A helical surface that mixes acidic and polar side chains with a few aliphatic ones poses an awkward problem for a binder. There is little hydrophobic area to bury, and each polar group that gets covered needs a partner to replace the water it loses. The surface in this case belonged to the KH-like domain of the GTPase Der from Hahella chejuensis, and the binder was a nanobody.

Target sequence: AKWSTNQLTTLLEDAVSQHQPPMVNGRRIKLRYAHQGGSNPPLIIVHGNQTDALPNSYKRYLENTFRKVLKVVGTPIRFEFRSGE

Starting nanobody: QVQLQESGGGLVQPGGSLRLSCAASGFTIGFASTSWVRQAPGEGREWVSGIGLTGEITDYADSVKGRFTIARDNVKNTLYLLMDSLKSDDTAVYYCAKARFIGGRYIPEDGSSWGQGTQVTVSS

Structure prediction before any mutation:
């Protein structure tokens, strides 16, 4: 399966609007965009700041939301969260 | 570019039913939250209903709850509003929009590309 950066970022923005990332050290973690980094299995890469500080519960929320929307049956989807400038 | 085309309106008697359609282009409807709003003559736009990006969560204005059903068909990239038990107060032009979850509701995005809308007229 292949998904464009526009599709994945639209999904990310909607998911964040539903449930915002937490404040960490007085700053809200910001997730900027997502893209596919591989296809066997699919790898979704989420870029933002302070992504290492995301709680595991929030990562699971995003992953579950992506899995429900992308509907890839029988194939795991892998996720990476990257911080960049 | 995001474009939305509403259809399915018409003149109906009180108690009647209609199905509105909203054909989307420029984005994938199944990857976004969407909503319906309406505008009666001389009024501002009123939020009617919204559906979340997974399709599992739907919400309705109190004035339409129990009578209207929001739905979508991701294959056709189309949003629907099934309207039952229509009343004269439902007379309006209906619009669909790409939405975000704000303040507990699926609110049309800032800078939404609005279609022409579809007129629903319920004769009294």
């Amino acid at each position: 399966a292949k998904w464009s950066t526009n599709q994945l970022t639209t999904l990310l923005e909607d998911a964040v609007s539903q449930h915002q990332p937490p404040m960490v050290n007085g700053r809200r973690i910001k997730l900027r965009y997502a893209h596919q980094g591989g296809s066997n299995p699919p790898l979704i890469i989420v870029h933002g700041n302070q992504t290492d500080a995301l709680p595991n519960s929030y990562k699971r929320y995003l992953e579950n939301t992506f899995r429900k929307v992308l509907k890839v049956v029988g194939t795991p989807i892998r996720f990476e969260f990257r911080s960049g400038e | 570019q995001v474009q939305l085309q509403e259809s399915g309106g018409g003149l109906v008697q009180p108690g009647g039913s209609l199905r509105l359609s909203c054909a989307a282009s420029g984005f994938t409807i199944g990857f976004a939250s969407t909503s319906w709003v309406r505008q009666a003559p001389g009024e501002g736009r009123e939020w009617v209903s919204g559906i979340g990006l997974t399709g599992e969560i739907t919400d309705y204005a109190d004035s339409v709850k129990g009578r209207f059903t929001i739905a979508r068909d991701n294959v056709k990239n189309t949003l629907y509003l099934l309207m039952d038990s229509l009343k004269s107060d439902d007379t309006a032009v209906y619009y669909c929009a790409k939405a975000r979850f704000i303040g507990g509701r699926y609110i049309p995005e800032d800078g939404s590309s609005w279609g022409q809308g579809t007129q629903v007229t319920v004769s009294s």

All the structures and binding effects described here were computed, and none was measured. Residues are numbered sequentially along each chain, without an antibody numbering scheme. Each variant was made from the best design so far, which I call the reference. The first reference was the starting nanobody, which could not be placed on the target with confidence.

Given F101->R, the model expected essentially unaltered binding. The change replaced an aromatic ring in CDR3 with a long, positively charged side chain. Arginine can pair with acidic residues, but neither version had a reliable pose, so there was no evidence that it found such a partner. The starting design remained the reference.

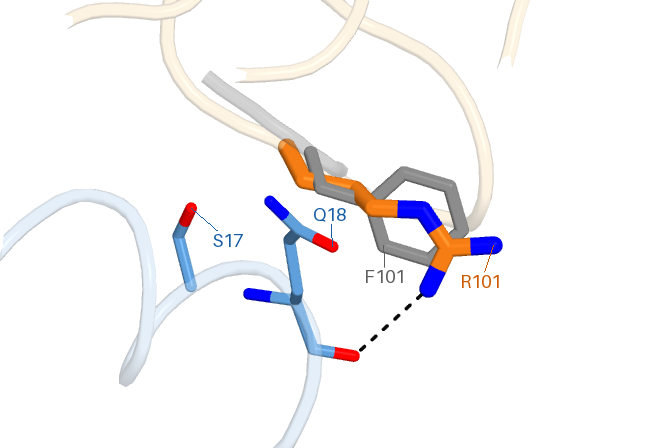
F101->R is shown near target S17 and Q18, with the old side chain in gray, the new one in orange and target residues in blue. The close-ups each come from a single predicted structure, whose polar contacts are dashed; the text goes by what most predictions agree on, which may be fewer bonds.

For S33->D/L53->V, the predicted binding outlook was negative. This variant added a carboxylate to CDR1 and shortened an aliphatic side chain in CDR2. Extra negative charge may have been unwelcome near an acidic surface, but the binding geometry stayed uncertain and the two effects could not be separated. Neither change was kept.

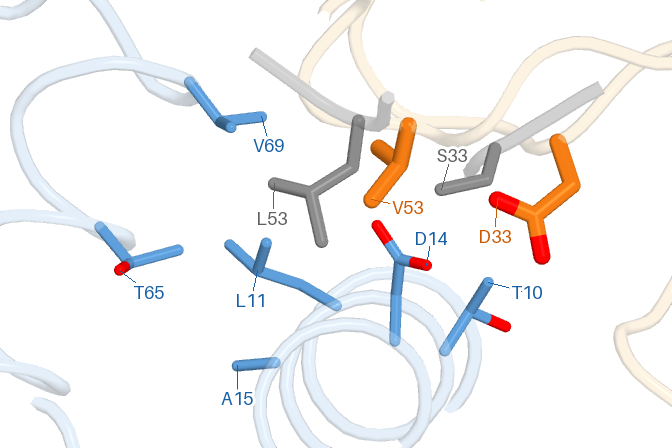
S33->D/L53->V is shown with target T10, L11, D14, A15, T65 and V69.

K98->T/R100->Y/F101->P was evaluated for its effect on binding, and the computed call was unfavorable. It removed two positive charges from CDR3 and introduced a proline, which restricts the backbone and has no amide hydrogen to donate. Either the charge or the loop shape could have mattered, and there were no dependable contacts to decide between them. The reference stayed as it was.

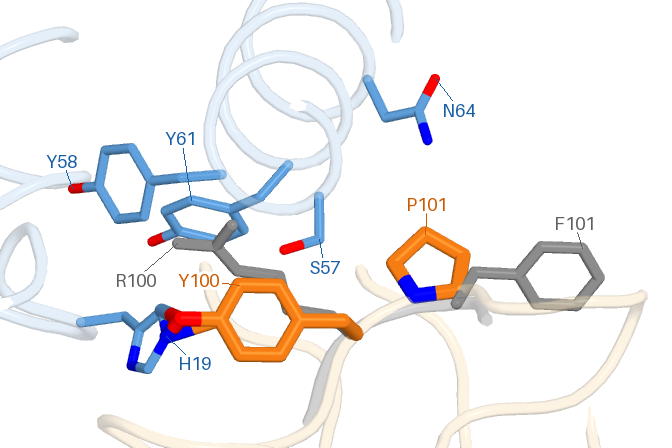
R100->Y and F101->P are shown with the old binder laid onto the new pose, beside target H19, S57, Y58, Y61 and N64.

Once F31->L/L53->V/F101->Y was made, the predicted interaction with the target was slightly strengthened. The nanobody also took up a well-defined pose, with a changed residue from each CDR in the interface. L31 in CDR1 lay against target Q7, and Y101 in CDR3 rested on target S17. V53 in CDR2 nestled among target L11, D14 and V69, while its backbone hydrogen-bonded to D14.

A compact valine plausibly suited this spot because it could meet the aliphatic patch while letting the main chain approach the carboxylate. Still, the same valine had appeared in a losing variant alongside S33->D, and here it shared the credit with two other changes. All three were carried into the new reference.

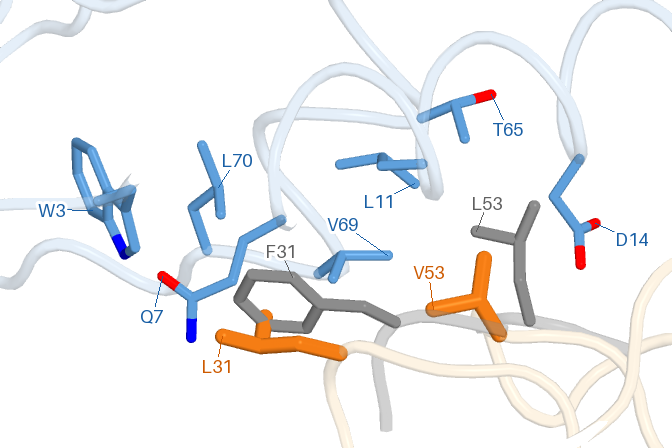
F31->L and L53->V are shown with target W3, Q7, L11, D14, T65, V69 and L70.

Against the target, L31->F/V53->L/Y106->F made for a worse predicted binder. It restored the larger starting residues where L31 had touched target Q7 and V53 had fitted against target L11, D14 and V69. It also took the hydroxyl off Y106, a CDR3 residue that had been hydrogen-bonded to target Q18. The pose became uncertain again, perhaps through crowding, loss of that bond, or both, and the variant was dropped.

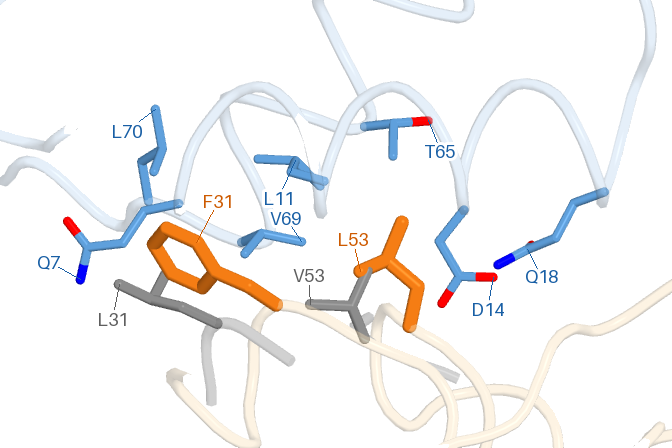
L31->F and V53->L are shown with target Q7, L11, D14, Q18, T65, V69 and L70.

Given T28->S/E56->D, the model expected diminished binding. In the reference, T28 in CDR1 only grazed target Q7, whereas E56 in CDR2 lay against target K68 and formed a salt bridge with it. Aspartate keeps the charge but is one methylene shorter, so it may have reached the lysine less comfortably. The variant had no trustworthy pose in which to check that, and the methyl group lost at position 28 could also have mattered. Both changes were discarded.

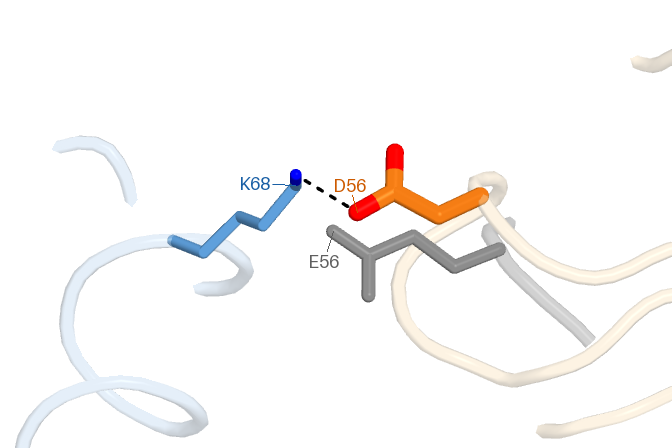
E56->D is shown with target K68.

For S33->T/I57->S, the predicted binding outlook was positive. The changed residues themselves explained little of it. S33 in CDR1 had hydrogen-bonded to target D14, while T33 merely brushed target T10. In CDR2, S57 sat against target Q18 as I57 had, though a small polar residue may be a more natural neighbor for an amide.

The new contacts appeared elsewhere, as binder V53 reached target T10 and binder Y106 hydrogen-bonded to target D14. That suggested a small resettling of the loops, in which the aspartate traded one partner for another. This variant became the reference.

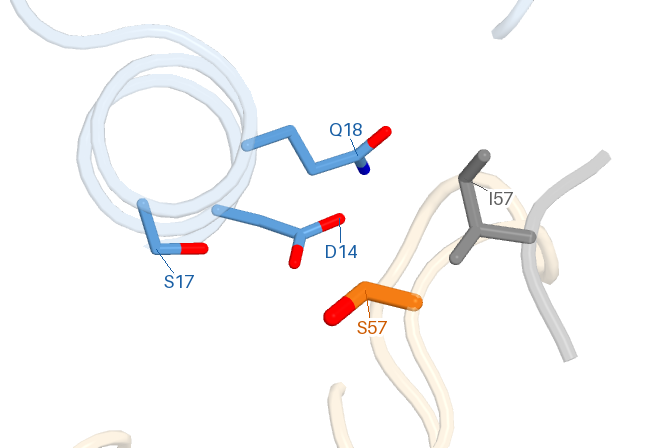
I57->S is shown with target D14, S17 and Q18.

G52->S/P108->L was evaluated next, and the computed call on binding was favorable. G52 in CDR2 had made only marginal contact with target D14, and serine formed a hydrogen bond to it. Binder T54 also gained a hydrogen bond and close contact with D14, and binder Y101 came to rest against the same residue. In exchange, binder V53 lost its contact with target V69, binder S57 its packing against target Q18, and binder Y106 its bond to D14.

A carboxylate can accept several hydrogen bonds, so a cluster of CDR2 donors probably helped offset the cost of taking it out of water. Position 108 in CDR3 had no lasting target contact as proline or leucine, but an effect through loop shape could not be excluded. Both changes were carried forward.

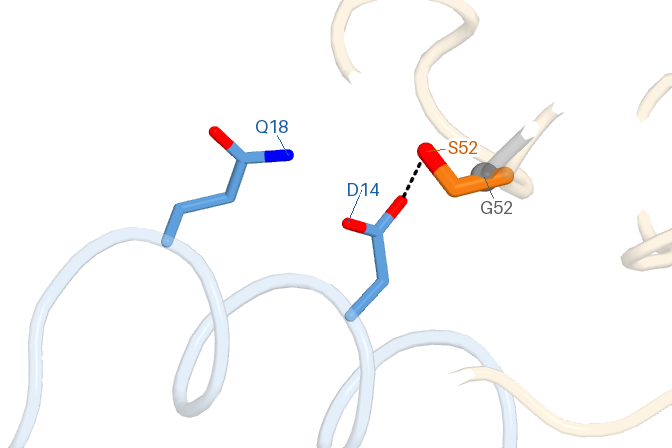
G52->S is shown with target D14 and Q18.

Once E56->I/Y101->F was made, the predicted interaction was preserved at about the level of the reference. Binder position 56 gave up its salt bridge with target K68 and leaned on target Q18 instead. F101 did what Y101 had done, covering target D14 and S17 and hydrogen-bonding to S17 through its backbone. The tyrosine hydroxyl therefore looked dispensable and the salt bridge replaceable, although opposing effects might have cancelled. The reference kept E56 and Y101.

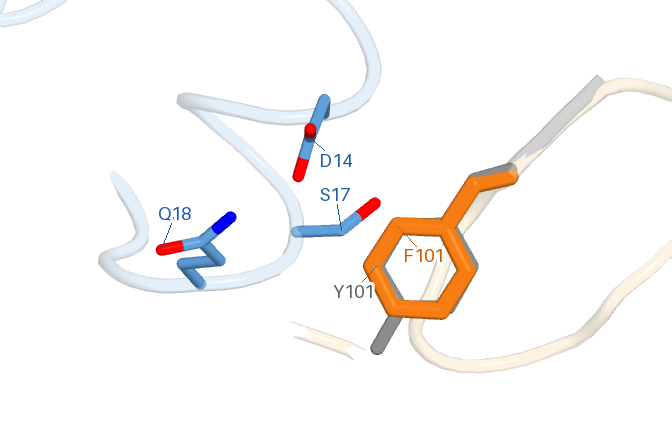
Y101->F is shown with target D14, S17 and Q18.

Against the target, G103->L/G104->T made for a far worse predicted binder. These CDR3 glycines had passed close to target S17, with G103 making a backbone hydrogen bond and G104 just skimming it. With side chains added, the nanobody could no longer be placed reliably. Glycine permits tight approaches and backbone angles that other residues disfavor, and the loop probably needed that freedom at one or both positions. The glycines stayed.

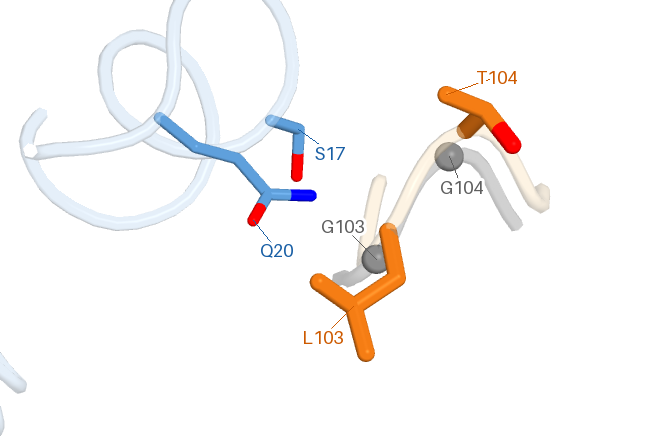
G103->L/G104->T is shown with target S17 and Q20.

Given Y101->L/I102->N, the model expected weaker binding. In the reference CDR3, Y101 had covered target D14 and S17, with a backbone bond to S17, and I102 had lain against target E13. The variant gave no clear pose. Leucine lacks the flat face of a ring, and asparagine offers less nonpolar surface than isoleucine, so poorer packing along the helix was a reasonable explanation. Even a glutamate has methylene groups that a hydrophobic residue can use. The pair was rejected.

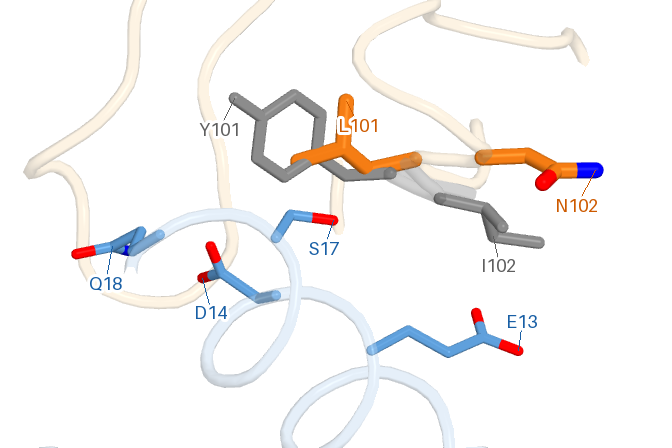
Y101->L/I102->N is shown with target E13, D14, S17 and Q18.

For E56->L/D110->G, the predicted binding outlook was strongly positive. In CDR2, the salt bridge from E56 to target K68 gave way to contact between L56 and target Q18. Position 110 in CDR3 had no persistent contact with the target before or after.

Isoleucine at 56 had made the same exchange in a neutral variant, so the contacts alone did not explain a gain this large. Leucine's different branching may have fitted better, glycine may have relaxed CDR3, or removing two negative charges may have eased the approach to target E13 and D14. Neither change was tested alone, and both entered the reference.

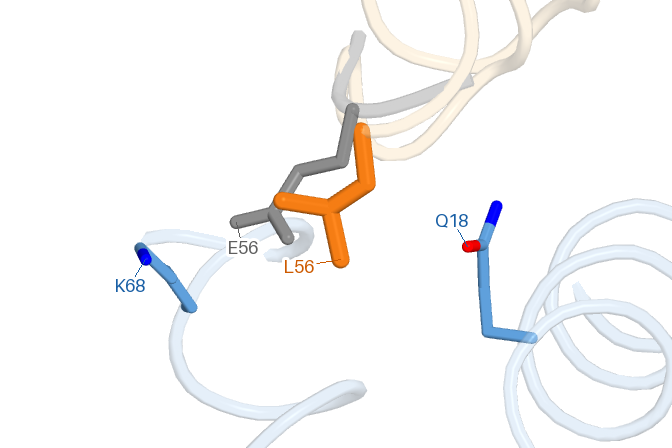
E56->L is shown with target Q18 and K68.

S52->G/V53->L was evaluated for binding, and the computed call was strongly unfavorable. Both CDR2 positions reverted to their starting residues. That removed the serine that hydrogen-bonded to target D14 and enlarged the valine that sat among target T10, L11 and D14 with its own backbone bond to D14. No convincing pose remained. As in the earlier variant that restored L53, the leucine came with other edits, but the result fitted the idea that this stretch needed a close, well-bonded fit around the aspartate. The reference was retained.

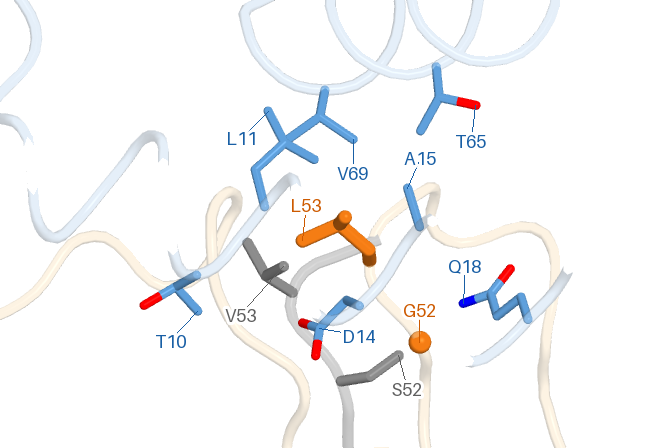
S52->G/V53->L is shown with target T10, L11, D14, A15, Q18, T65 and V69.

Once Y106->W was made, the modelled interaction was strengthened. This was a single change, so the credit was clear, but the contacts did not account for it. Despite its hydrogen bonds in earlier references, Y106 no longer touched the target consistently, and neither did W106. The larger ring may have supported the conformation of CDR3, though that was only a guess. The tryptophan was carried forward.

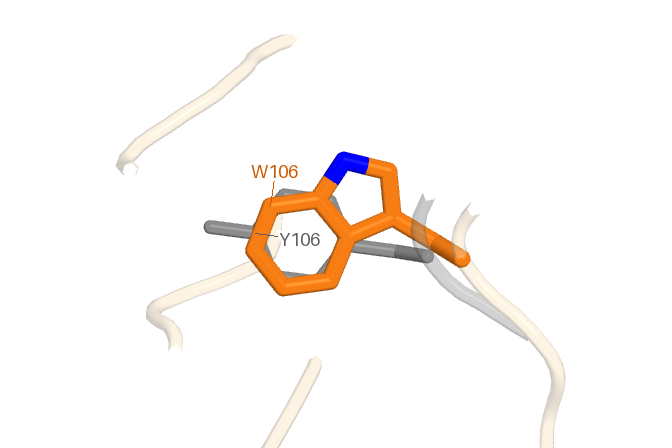
Y106->W is shown with no target residue close enough to be drawn.

Against the target, V53->K made for a far worse predicted binder. V53 had been tucked against target T10, L11 and D14, with its backbone bonded to D14, and with lysine there the pose lost its definition. A positive charge beside an aspartate can look attractive, but this side chain occupied a partly nonpolar niche. Lysine was probably too long for it and too costly to strip of water. Valine was kept.

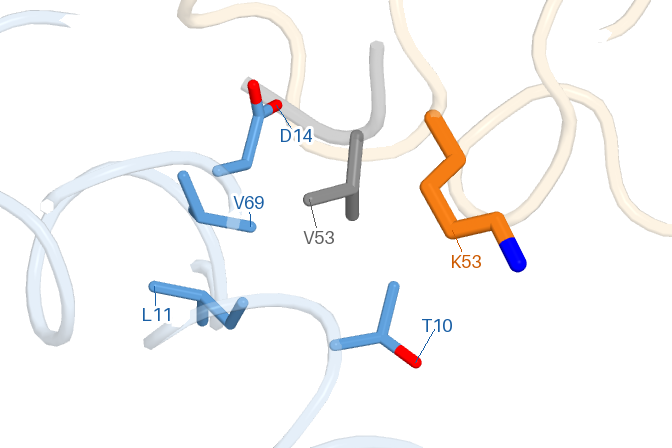
V53->K is shown with target T10, L11, D14 and V69.

The best design overall was thus the reference that emerged from Y106->W. It carried F31->L/S33->T/G52->S/L53->V/E56->L/I57->S/F101->Y/Y106->W/P108->L/D110->G, had a confidently modelled interface, and was predicted to bind far better than the starting nanobody.

Final nanobody: QVQLQESGGGLVQPGGSLRLSCAASGFTIGLATTSWVRQAPGEGREWVSGISVTGLSTDYADSVKGRFTIARDNVKNTLYLLMDSLKSDDTAVYYCAKARYIGGRWILEGGSSWGQGTQVTVSS

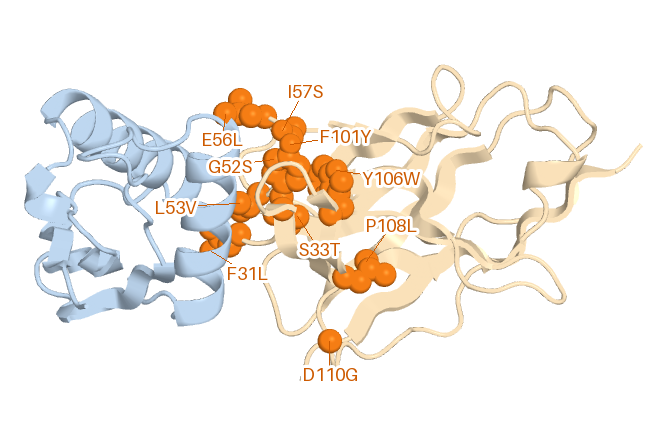
The whole final complex is shown with the target in pale blue, the binder in pale orange and the side chains that differ from the start as orange spheres.

What the predictions favored most clearly was a CDR2 fitted around target D14. In the final model, binder S52 and T54 offered small hydroxyl side chains to that aspartate, and the backbones of V53 and T54 bonded to it as well. Compact nonpolar groups covered the neighboring surface, with binder V53 on target T10 and L11, T54 on target V69, and L31 from CDR1 on target Q7 and V69. Target Q18 was met by an aliphatic residue, L56, and a small hydrogen-bonding one, S57, while a salt bridge to target K68 appeared unnecessary.

In CDR3, the predictions favored an aromatic ring at 101 over target D14 and S17, a hydrophobic residue at 102 against target E13, and glycines at 103 and 104, with the backbone at 101 and 103 bonding to target S17. Binder R100 formed a salt bridge with target E13 and binder E109 hydrogen-bonded to target N6, although neither was tested in isolation. Tryptophan was preferred at 106 without any stable contact, while T33, L108 and G110 came only as parts of favorable pairs.

The predictions argued against lysine at 53 and against filling in the glycine pair. With less certainty, because the changes came in groups, they also argued against bulkier residues at 31 and 53, losing the hydroxyl at 52, aspartate at 33 or 56, and giving up the ring at 101 together with the hydrophobic side chain at 102.